# Nanobody edits against deoxyuridine 5'-triphosphate nucleotidohydrolase

A tyrosine on a strand near the N-terminus marks this site on deoxyuridine 5'-triphosphate nucleotidohydrolase, the enzyme that hydrolyses dUTP. The binder is a 122-residue nanobody. All structures and binding effects described here come from computational prediction, not from experiments.

Target sequence: MSSALSAGYDLSSAVETKVPARGKALVATDLSIAIPEGTYVHIAPHSEITLKHSIDVGAGVIDADYRGPIGVILFNHSNADFEVKVGDRIAQLIIERIVALEVEEVADLDSTARGEGGFGSTGV

Starting nanobody: QVQLQESGGGLVQAGGSLRLSCAASGTGFRILHSGWYRQAPGKERELVAGIIRGVVEIYADSVKGRFTISRDNAKNTVYLQMNSLKPEDTAVYYCAVLTQDLYDPDDEYEYWGQGTQVTVSS

This is the structural model for those sequences.
């Protein structure tokens, strides 16, 4: 599946660090994000490190209106330390919109404010 | 084919401002992501600011609060407003876009501008 069909945006490490065998580490990206209302973002695995090194990403949802830094938690499921170099792609951002389709009548959640389309849920 | 033309670079004193522009020309595509990167002498190219899927803005922490990325859809142009410039902002700035072909959505292409020099004197 090409990246055009996914919302993913690659995140790279800003630091050289180590994820201990069977352990975890928070890896800085030195990036900050601004997320508009009706949208949220989650951090998802990057297939390269998942397949090659048994590294998982602590999935996190970043709520709408968040304005702040992005860090990535890596879990190492192997018995060998995993070295992270500056510039290594360690995760991807997935951008999602919430659309309330079913009861859509939705609820009118605010049929007046939007016309067509959906909007995000707070507190996810 | 997409071509990117950057403009707006130059020499400016510390504390000053510049606005970079990147105009995209061509047909048959939509822009998925757009952004500005920079490369200082002896350093690797780094992301400065980006717009992901046209809606989510990201910024390098080193420029947060000083730089603002924006776009004008009618002109297919992305801008970088750079305020409170510092000598460490000196670099060649590159515009980059990731496009999707309108006729074959599986085809994505990455395009880069030729770069524009920004020099901040102390």
């Amino acid at each position: 599946m090409s990246s055009a069909l996914s919302a993913g945006y690659d995140l790279s490490s800003a630091v050289e660090t180590k994820v201990p065998a069977r352990g975890k580490a928070l890896v800085a990206t030195d990036l900050s994000i601004a997320i508009p209302e009706g949208t949220y973002v989650h951090i998802a695995p990057h297939s390269e490190i998942t397949l090659k090194h048994s590294i998982d990403v602590g999935a996190g949802v970043i709520d709408a209106d968040y304005r702040g830094p992005i860090g990535v938690i890596l879990f190492n499921h192997s018995n060998a330390d995993f070295e992270v170099k500056v510039g290594d792609r360690i995760a991807q951002l997935i951008i999602e919109r919430i659309v309330a389709l079913e009861v859509e009548e939705v609820a009118d959640l605010d049929s007046t404010a939007r016309g067509e389309g959906g909007f995000g849920s707070t507190g996810v | 084919q997409v071509q990117l033309q950057e403009s707006g670079g130059g020499l400016v004193q510390a504390g000053g401002s510049l606005r970079l522009s990147c105009a995209a020309s061509g047909t048959g595509f939509r822009i998925l992501h757009s952004g500005w990167y920079r490369q200082a002498p002896g350093k690797e190219r780094e992301l400065v600011a980006g717009i992901i899927r046209g809606v989510v803005e990201i910024y390098a922490d080193s420029v947060k609060g000083r730089f603002t990325i924006s776009r004008d859809n009618a002109k297919n142009t992305v801008y970088l407003q750079m305020n409170s410039l510092k000598p460490e902002d000196t670099a060649v700035y590159y515009c980059a876009v990731l496009t999707q072909d309108l006729y074959d959505p599986d085809d994505e292409y990455e395009y880069w501008g030729q770069g524009t020099q920004v020099t901040v004197s102390s």

Numbering runs sequentially along each chain and follows no antibody scheme. At the start, the binder's CDR2 lies against target Tyr9, Ile33 and Ile95, and binder Glu57, Tyr59 and Asp61 form backbone hydrogen bonds with target Ala34, Ser32 and Asp30, respectively. Each step edits the incumbent, the best design so far, and is compared with it.

## V56M

Binder Val56, in CDR2, touches target Ile33 and Ile95. With V56M, the predicted association with the target improves, and this design becomes the incumbent.

The pose shifts, and Met56 meets target Ile33, Ile35 and Leu93. Binder Val55 takes up contact with target Ile95 as binder Ile52 and Arg53 leave it. The long, flexible methionine probably reaches further into this hydrophobic patch than valine can.

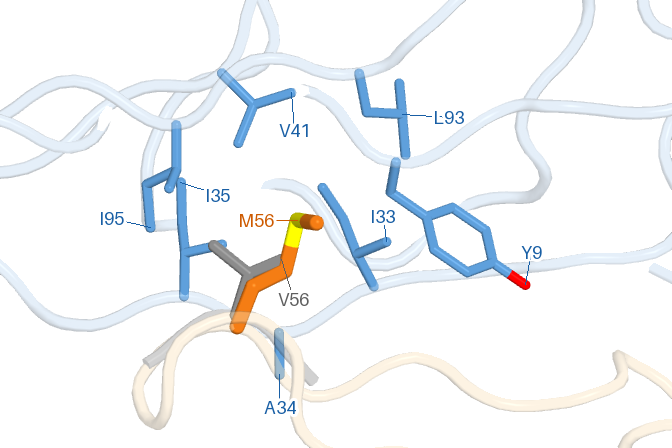
V56M near target Ile33, Ile35, Leu93 and Ile95, with the old binder overlaid on the new pose, the old side chain gray, the new one orange and target residues blue. The close-ups each come from a single predicted structure, whose polar contacts are dashed; some don't hold up in repeat predictions, and the text doesn't count them.

## D106E

Binder Asp106, in CDR3, has no stable target contact in the incumbent. Predicted affinity after D106E stands level with the incumbent's, and the edit is not kept. Glu106 finds no partner either, so its extra length apparently goes unused.

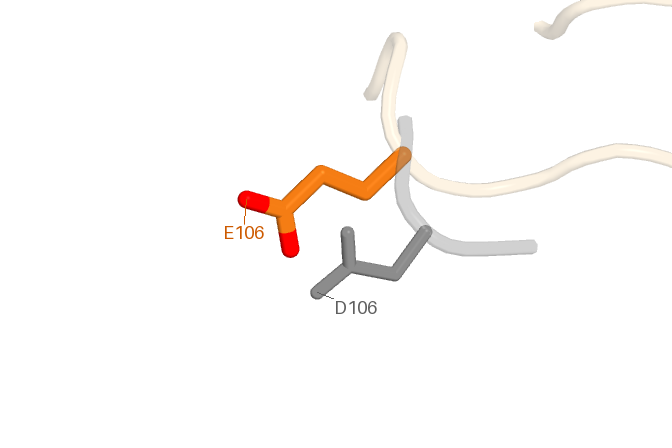
D106E, with no target residue near enough to draw.

## V55L and I58L

In CDR2, binder Val55 touches target Pro36 and Ile95, while binder Ile58 touches target Tyr9, Leu31 and Ile33. Both become leucine. The modelled hold on the target is tighter, and both edits carry forward.

Leu55 adds target Arg97 to its contacts. Leu58 stays on target Tyr9 and Ile33 but leaves Leu31, and binder Met56 now reaches target Val41. The leucines may fit the nonpolar surface better, though this step cannot divide the credit.

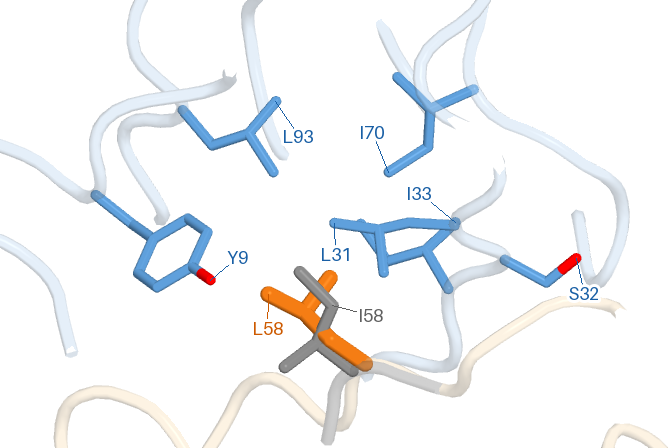
I58L among target Tyr9, Leu31, Ile33 and Leu93.

## Y59T

Binder Tyr59, in CDR2, forms a backbone hydrogen bond with target Ser32. With Y59T, the computed association improves, giving a new incumbent.

Thr59 keeps that bond, and binder Lys64 regains a hydrogen bond to target Ser32 that the previous step removed. Binder Glu57 loses some packing against target Ala34. Threonine favors extended backbones and may suit this strand pairing, or its smaller size may leave room for Lys64.

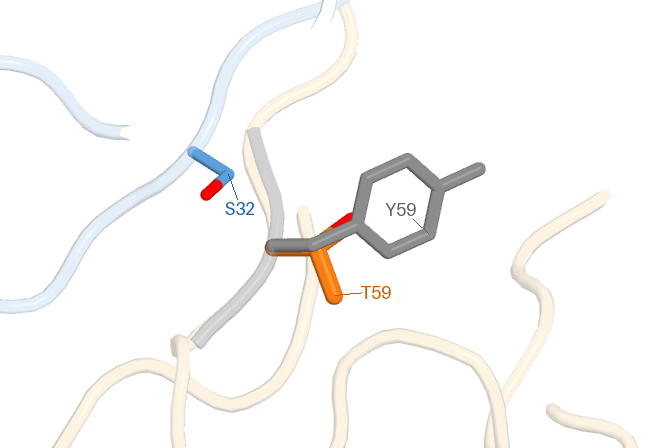
Y59T beside target Ser32.

## L58S

In the incumbent, binder Leu58 rests against target Tyr9, Ile33 and Leu93. Predicted affinity after L58S stands far below the incumbent's, and Leu58 stays.

The variant cannot be placed on the target with confidence. Small, polar serine probably leaves the hydrophobic space between these residues unfilled.

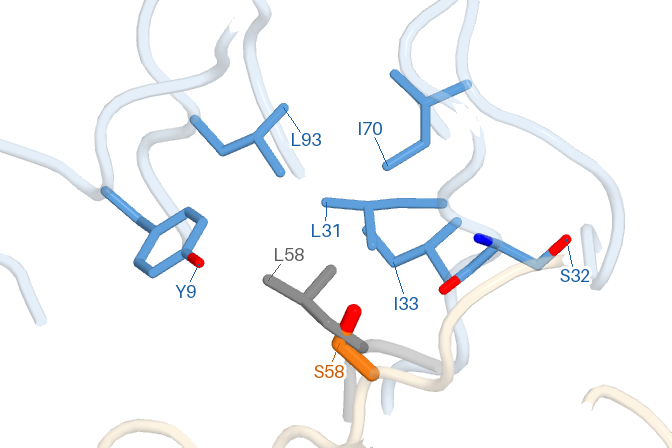
L58S overlaid on the earlier pose, near target Tyr9, Ile33 and Leu93.

## S34R and L55H

Binder Ser34, in CDR1, only grazes target Met1, while binder Leu55 covers target Pro36, Ile95 and Arg97. With arginine and histidine in their places, the predicted hold is looser, and neither edit is kept.

Arg34 has no lasting contact, and His55 retains only target Pro36. Binder Arg53 gains a hydrogen bond to the backbone of target Ser6. Lost packing at position 55 is a plausible cause, but Arg34 may contribute.

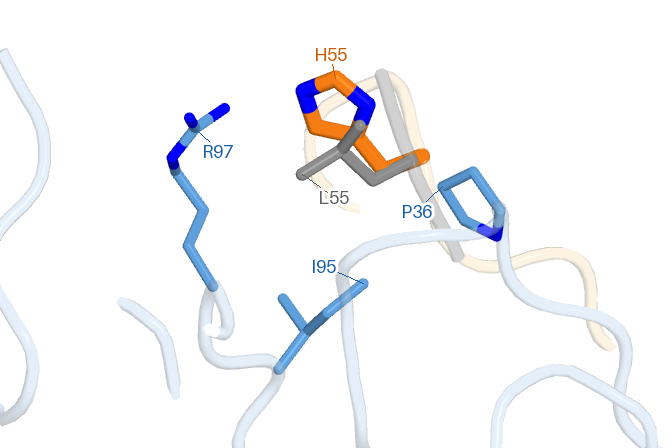
L55H near target Pro36, Ile95 and Arg97.

## L55Y and E108V

Binder Leu55, against target Pro36, Ile95 and Arg97, becomes tyrosine, and binder Glu108, a CDR3 residue touching target Ala4, becomes valine. The modelled association deteriorates sharply, and the incumbent stands.

Tyr55 keeps target Pro36 and hydrogen-bonds to Arg97 but loses Ile95. Val108 still touches target Ala4. The new bond may be a poor trade for nonpolar packing, although the edits are not separated.

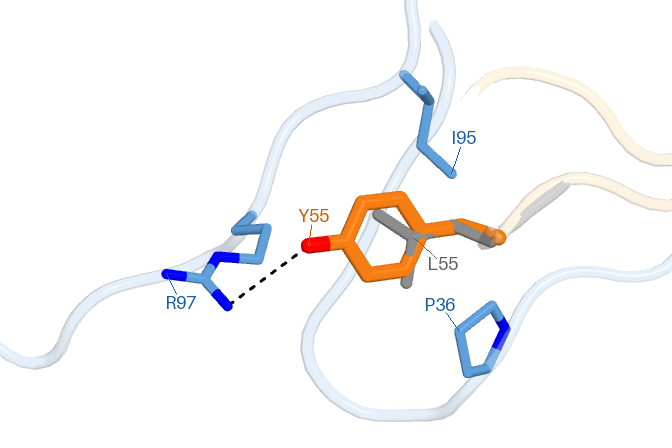
L55Y near target Pro36, Ile95 and Arg97.

## S34N

Binder Ser34 makes only glancing contact with target Met1. Computed affinity after S34N is about level with the incumbent's, so serine stays. Asn34 has no persistent contact, which suggests that the brush with Met1 is worth little.

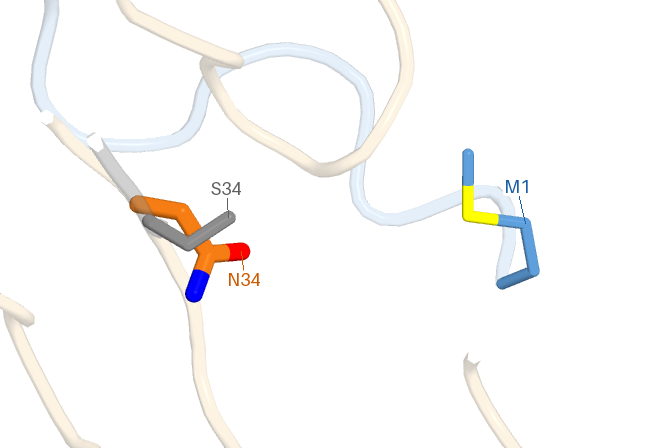
S34N near target Met1.

## T59Y and E108R

Binder Thr59, paired through its backbone with target Ser32, reverts to tyrosine, and binder Glu108, against target Ala4, becomes arginine. The predicted hold is looser, and both edits are dropped.

Both positions keep their contacts, but binder Lys64 loses its hydrogen bond to target Ser32. This mirrors Y59T and points toward the tyrosine, without ruling out an effect of the charge reversal at position 108.

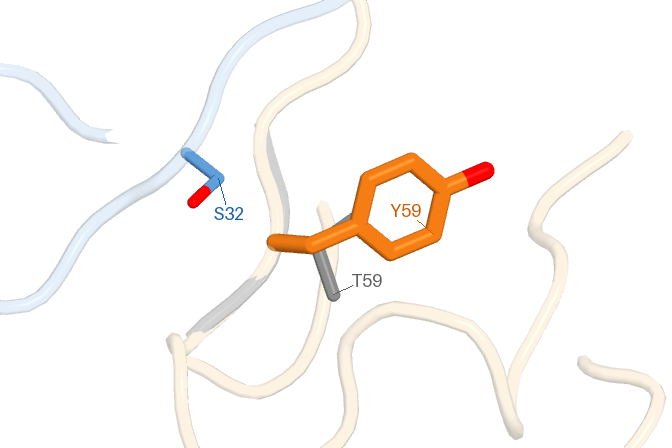
T59Y beside target Ser32.

## L58I

Binder Leu58 contacts target Tyr9, Ile33 and Leu93. With L58I, the predicted association deteriorates, and leucine remains.

Ile58 touches target Leu31 instead of Leu93, and binder Met56 loses target Val41. The isomers are equal in size, so shape is the likely difference: isoleucine branches closer to the backbone. This suggests that Leu58 supplies at least part of the earlier gain from V55L and I58L.

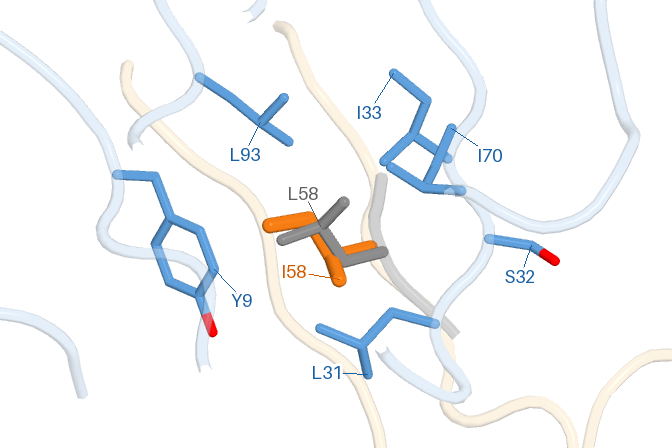
L58I among target Tyr9, Leu31, Ile33 and Leu93.

## E108Q

Binder Glu108 lies against target Ala4. Expected affinity after E108Q stands level with the incumbent's, and the edit is set aside. Gln108 makes the same contact, so the negative charge appears unnecessary.

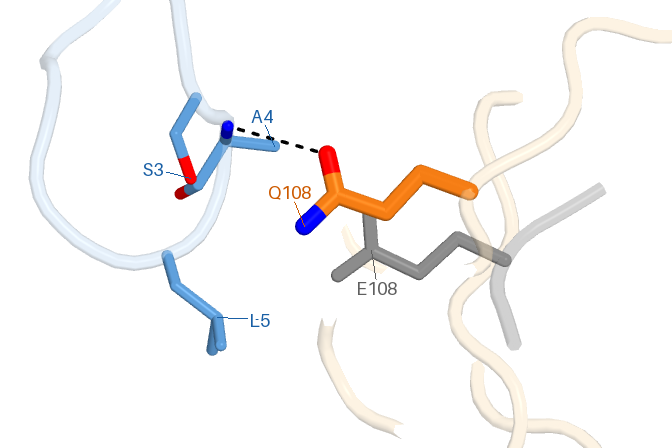
E108Q beside target Ser3, Ala4 and Leu5.

## L58T

The edit replaces binder Leu58, on target Tyr9, Ile33 and Leu93, with threonine. The modelled hold is much looser, and the incumbent is unchanged.

As with serine, no reliable pose emerges. Threonine's extra methyl group is apparently too little for a space that suits a larger, wholly nonpolar side chain.

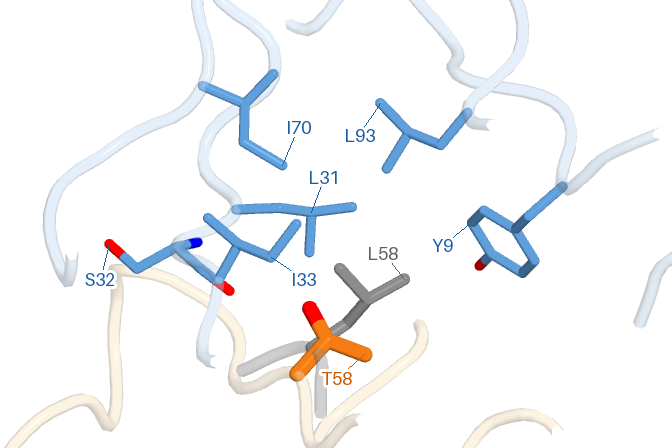
L58T overlaid on the earlier pose, near target Tyr9, Ile33 and Leu93.

## E110S

Binder Glu110, in CDR3, makes marginal contact with target Met1. With E110S, the predicted association is essentially unchanged, and Glu110 stays. Ser110 has no regular contact, consistent with a position at the fringe of the interface.

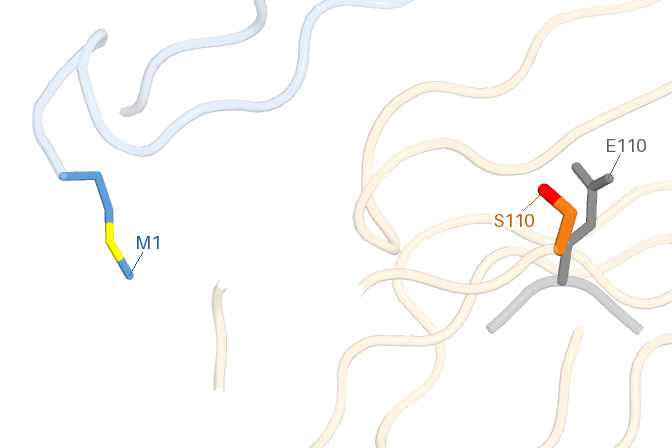
E110S near target Met1.

## I52N

Binder Ile52, in CDR2, sits against target Tyr9. Computed affinity after I52N stands far below the incumbent's, and the edit is discarded.

The prediction settles on no trustworthy pose. Asparagine is close to isoleucine in size, but its polar amide probably makes a poor cover for the aromatic ring.

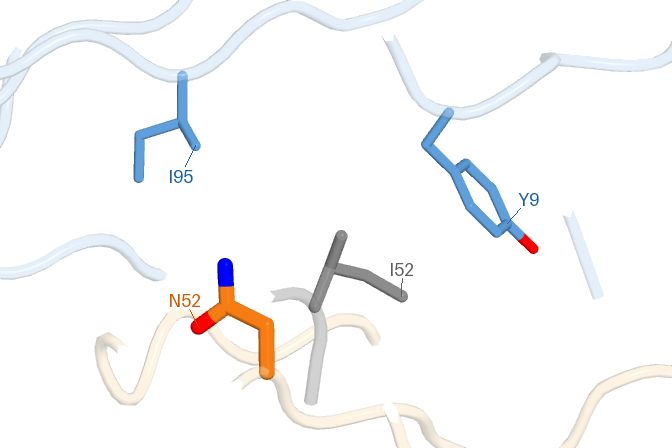
I52N overlaid on the earlier pose, near target Tyr9 and Ile95.

## I52T

Binder Ile52, against target Tyr9, now becomes threonine. The predicted hold is much looser, and isoleucine remains.

The binder shifts. Thr52 touches target Ile95 instead, binder Ser34 and Leu47 meet target Tyr9, and binder Leu55 leaves target Pro36 and Ile95. Threonine shares isoleucine's branching, so hydrophobic bulk is likely what this position needs.

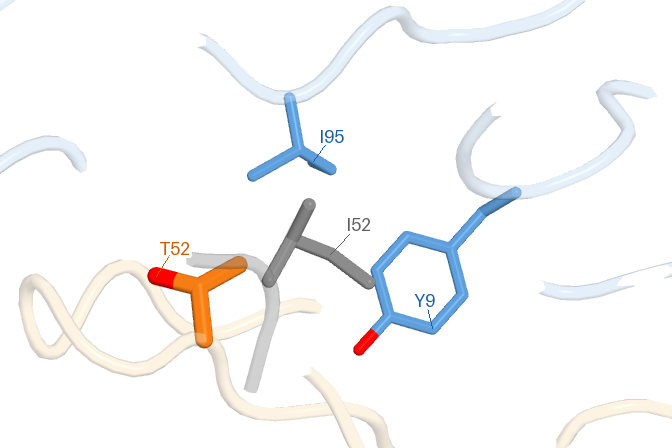
I52T near target Tyr9 and Ile95, with the old binder overlaid on the new pose.

## L55D

Binder Leu55 spans target Pro36, Ile95 and Arg97. With L55D, the computed association deteriorates greatly, and Leu55 stays.

The pose moves, and Asp55 touches only target Pro36, forming no salt bridge with Arg97. Binder Met56 trades target Ile35 for Ile95, and binder Lys64 loses a hydrogen bond to the backbone of target Arg67. Like histidine and tyrosine here, aspartate fails to reach target Ile95. This single edit supports the inference that the position needs aliphatic packing.

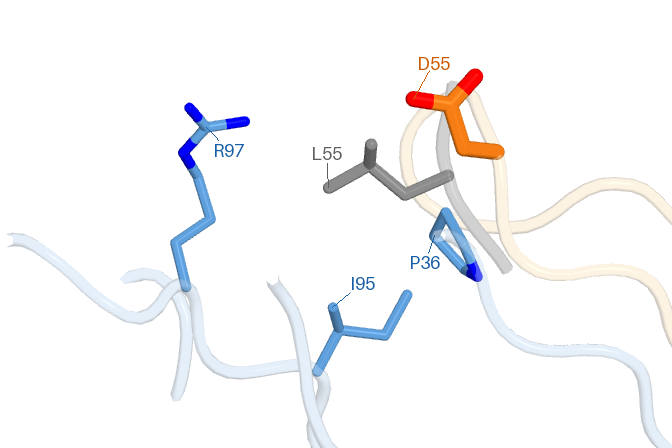
L55D near target Pro36, Ile95 and Arg97.

## L32Q

Binder Leu32, in CDR1, has no consistent target contact. Predicted affinity after L32Q stands level with the incumbent's, and the edit is not adopted. Gln32 also stays clear of the target, which probably explains why a polar side chain is tolerated.

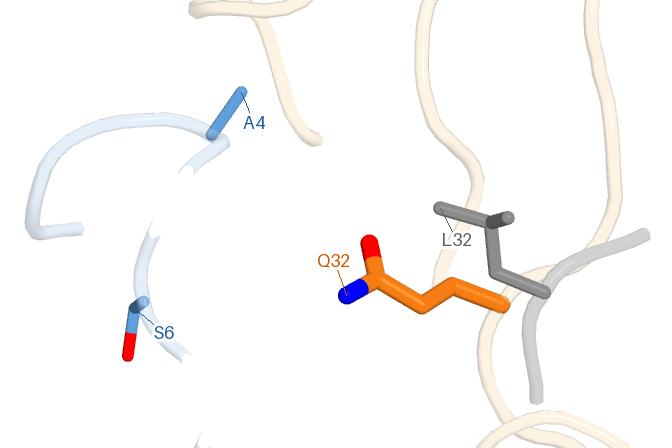
L32Q near target Ala4 and Ser6.

## V97G

Binder Val97, in CDR3, just brushes target Met1. After V97G, the modelled hold is neither tighter nor looser, and valine stays. Gly97 makes no stable contact, so the side chain seems to add little to the interface.

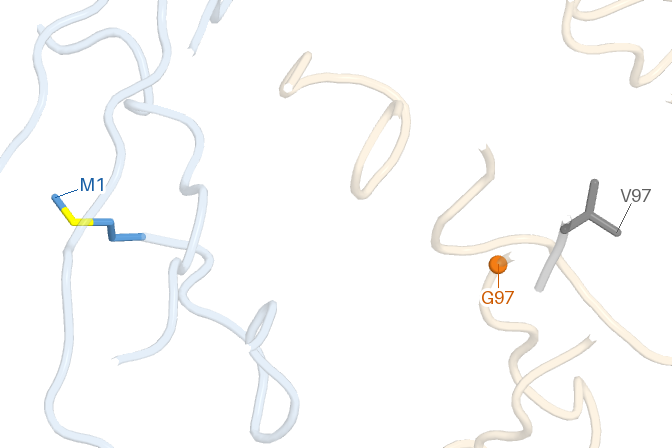
V97G near target Met1.

## The resulting design

The best design overall carries V55L, V56M, I58L and Y59T, all in CDR2. It is predicted to bind far better than the start, with moderate confidence in the modelled interface.

Final sequence: QVQLQESGGGLVQAGGSLRLSCAASGTGFRILHSGWYRQAPGKERELVAGIIRGLMELTADSVKGRFTISRDNAKNTVYLQMNSLKPEDTAVYYCAVLTQDLYDPDDEYEYWGQGTQVTVSS

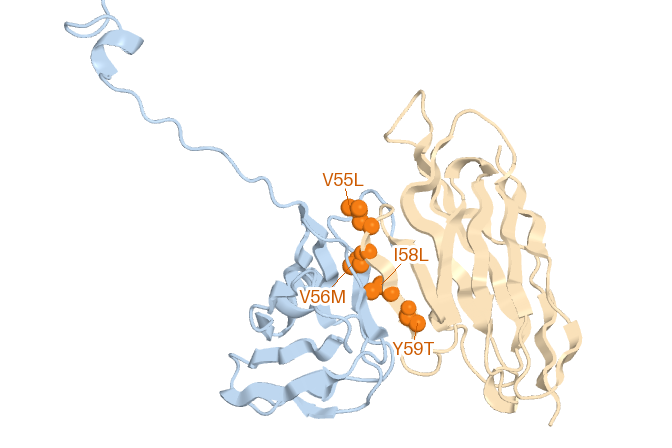
The final complex, with the target pale blue, the binder pale orange and the side chains that differ from the start as orange spheres.

## What this target wants

The predictions favor a binder that pairs its backbone with the target's Asp30 to Ala34 segment and covers the adjoining hydrophobic surface with well-fitted nonpolar side chains. Binder Ile52 covers target Tyr9, and binder Leu58 fits among target Tyr9, Ile33 and Leu93, where even isoleucine is predicted to do worse. Binder Met56 supplies the length to reach target Ile35, Val41 and Leu93, and binder Leu55 bridges target Pro36, Ile95 and Arg97.

Binder Glu57, Thr59 and Asp61 provide the backbone pairing. Threonine is favored over tyrosine at position 59, perhaps because it lets binder Lys64 hydrogen-bond to target Ser32.

The predictions argue most strongly against small polar side chains at binder positions 52 and 58 and aspartate at 55. Histidine and tyrosine at 55 also look unfavorable, though each appears only alongside another edit. The single edits in CDR1 and CDR3, at positions with little or no contact beyond the target's N-terminal loop, leave predicted affinity about where it is.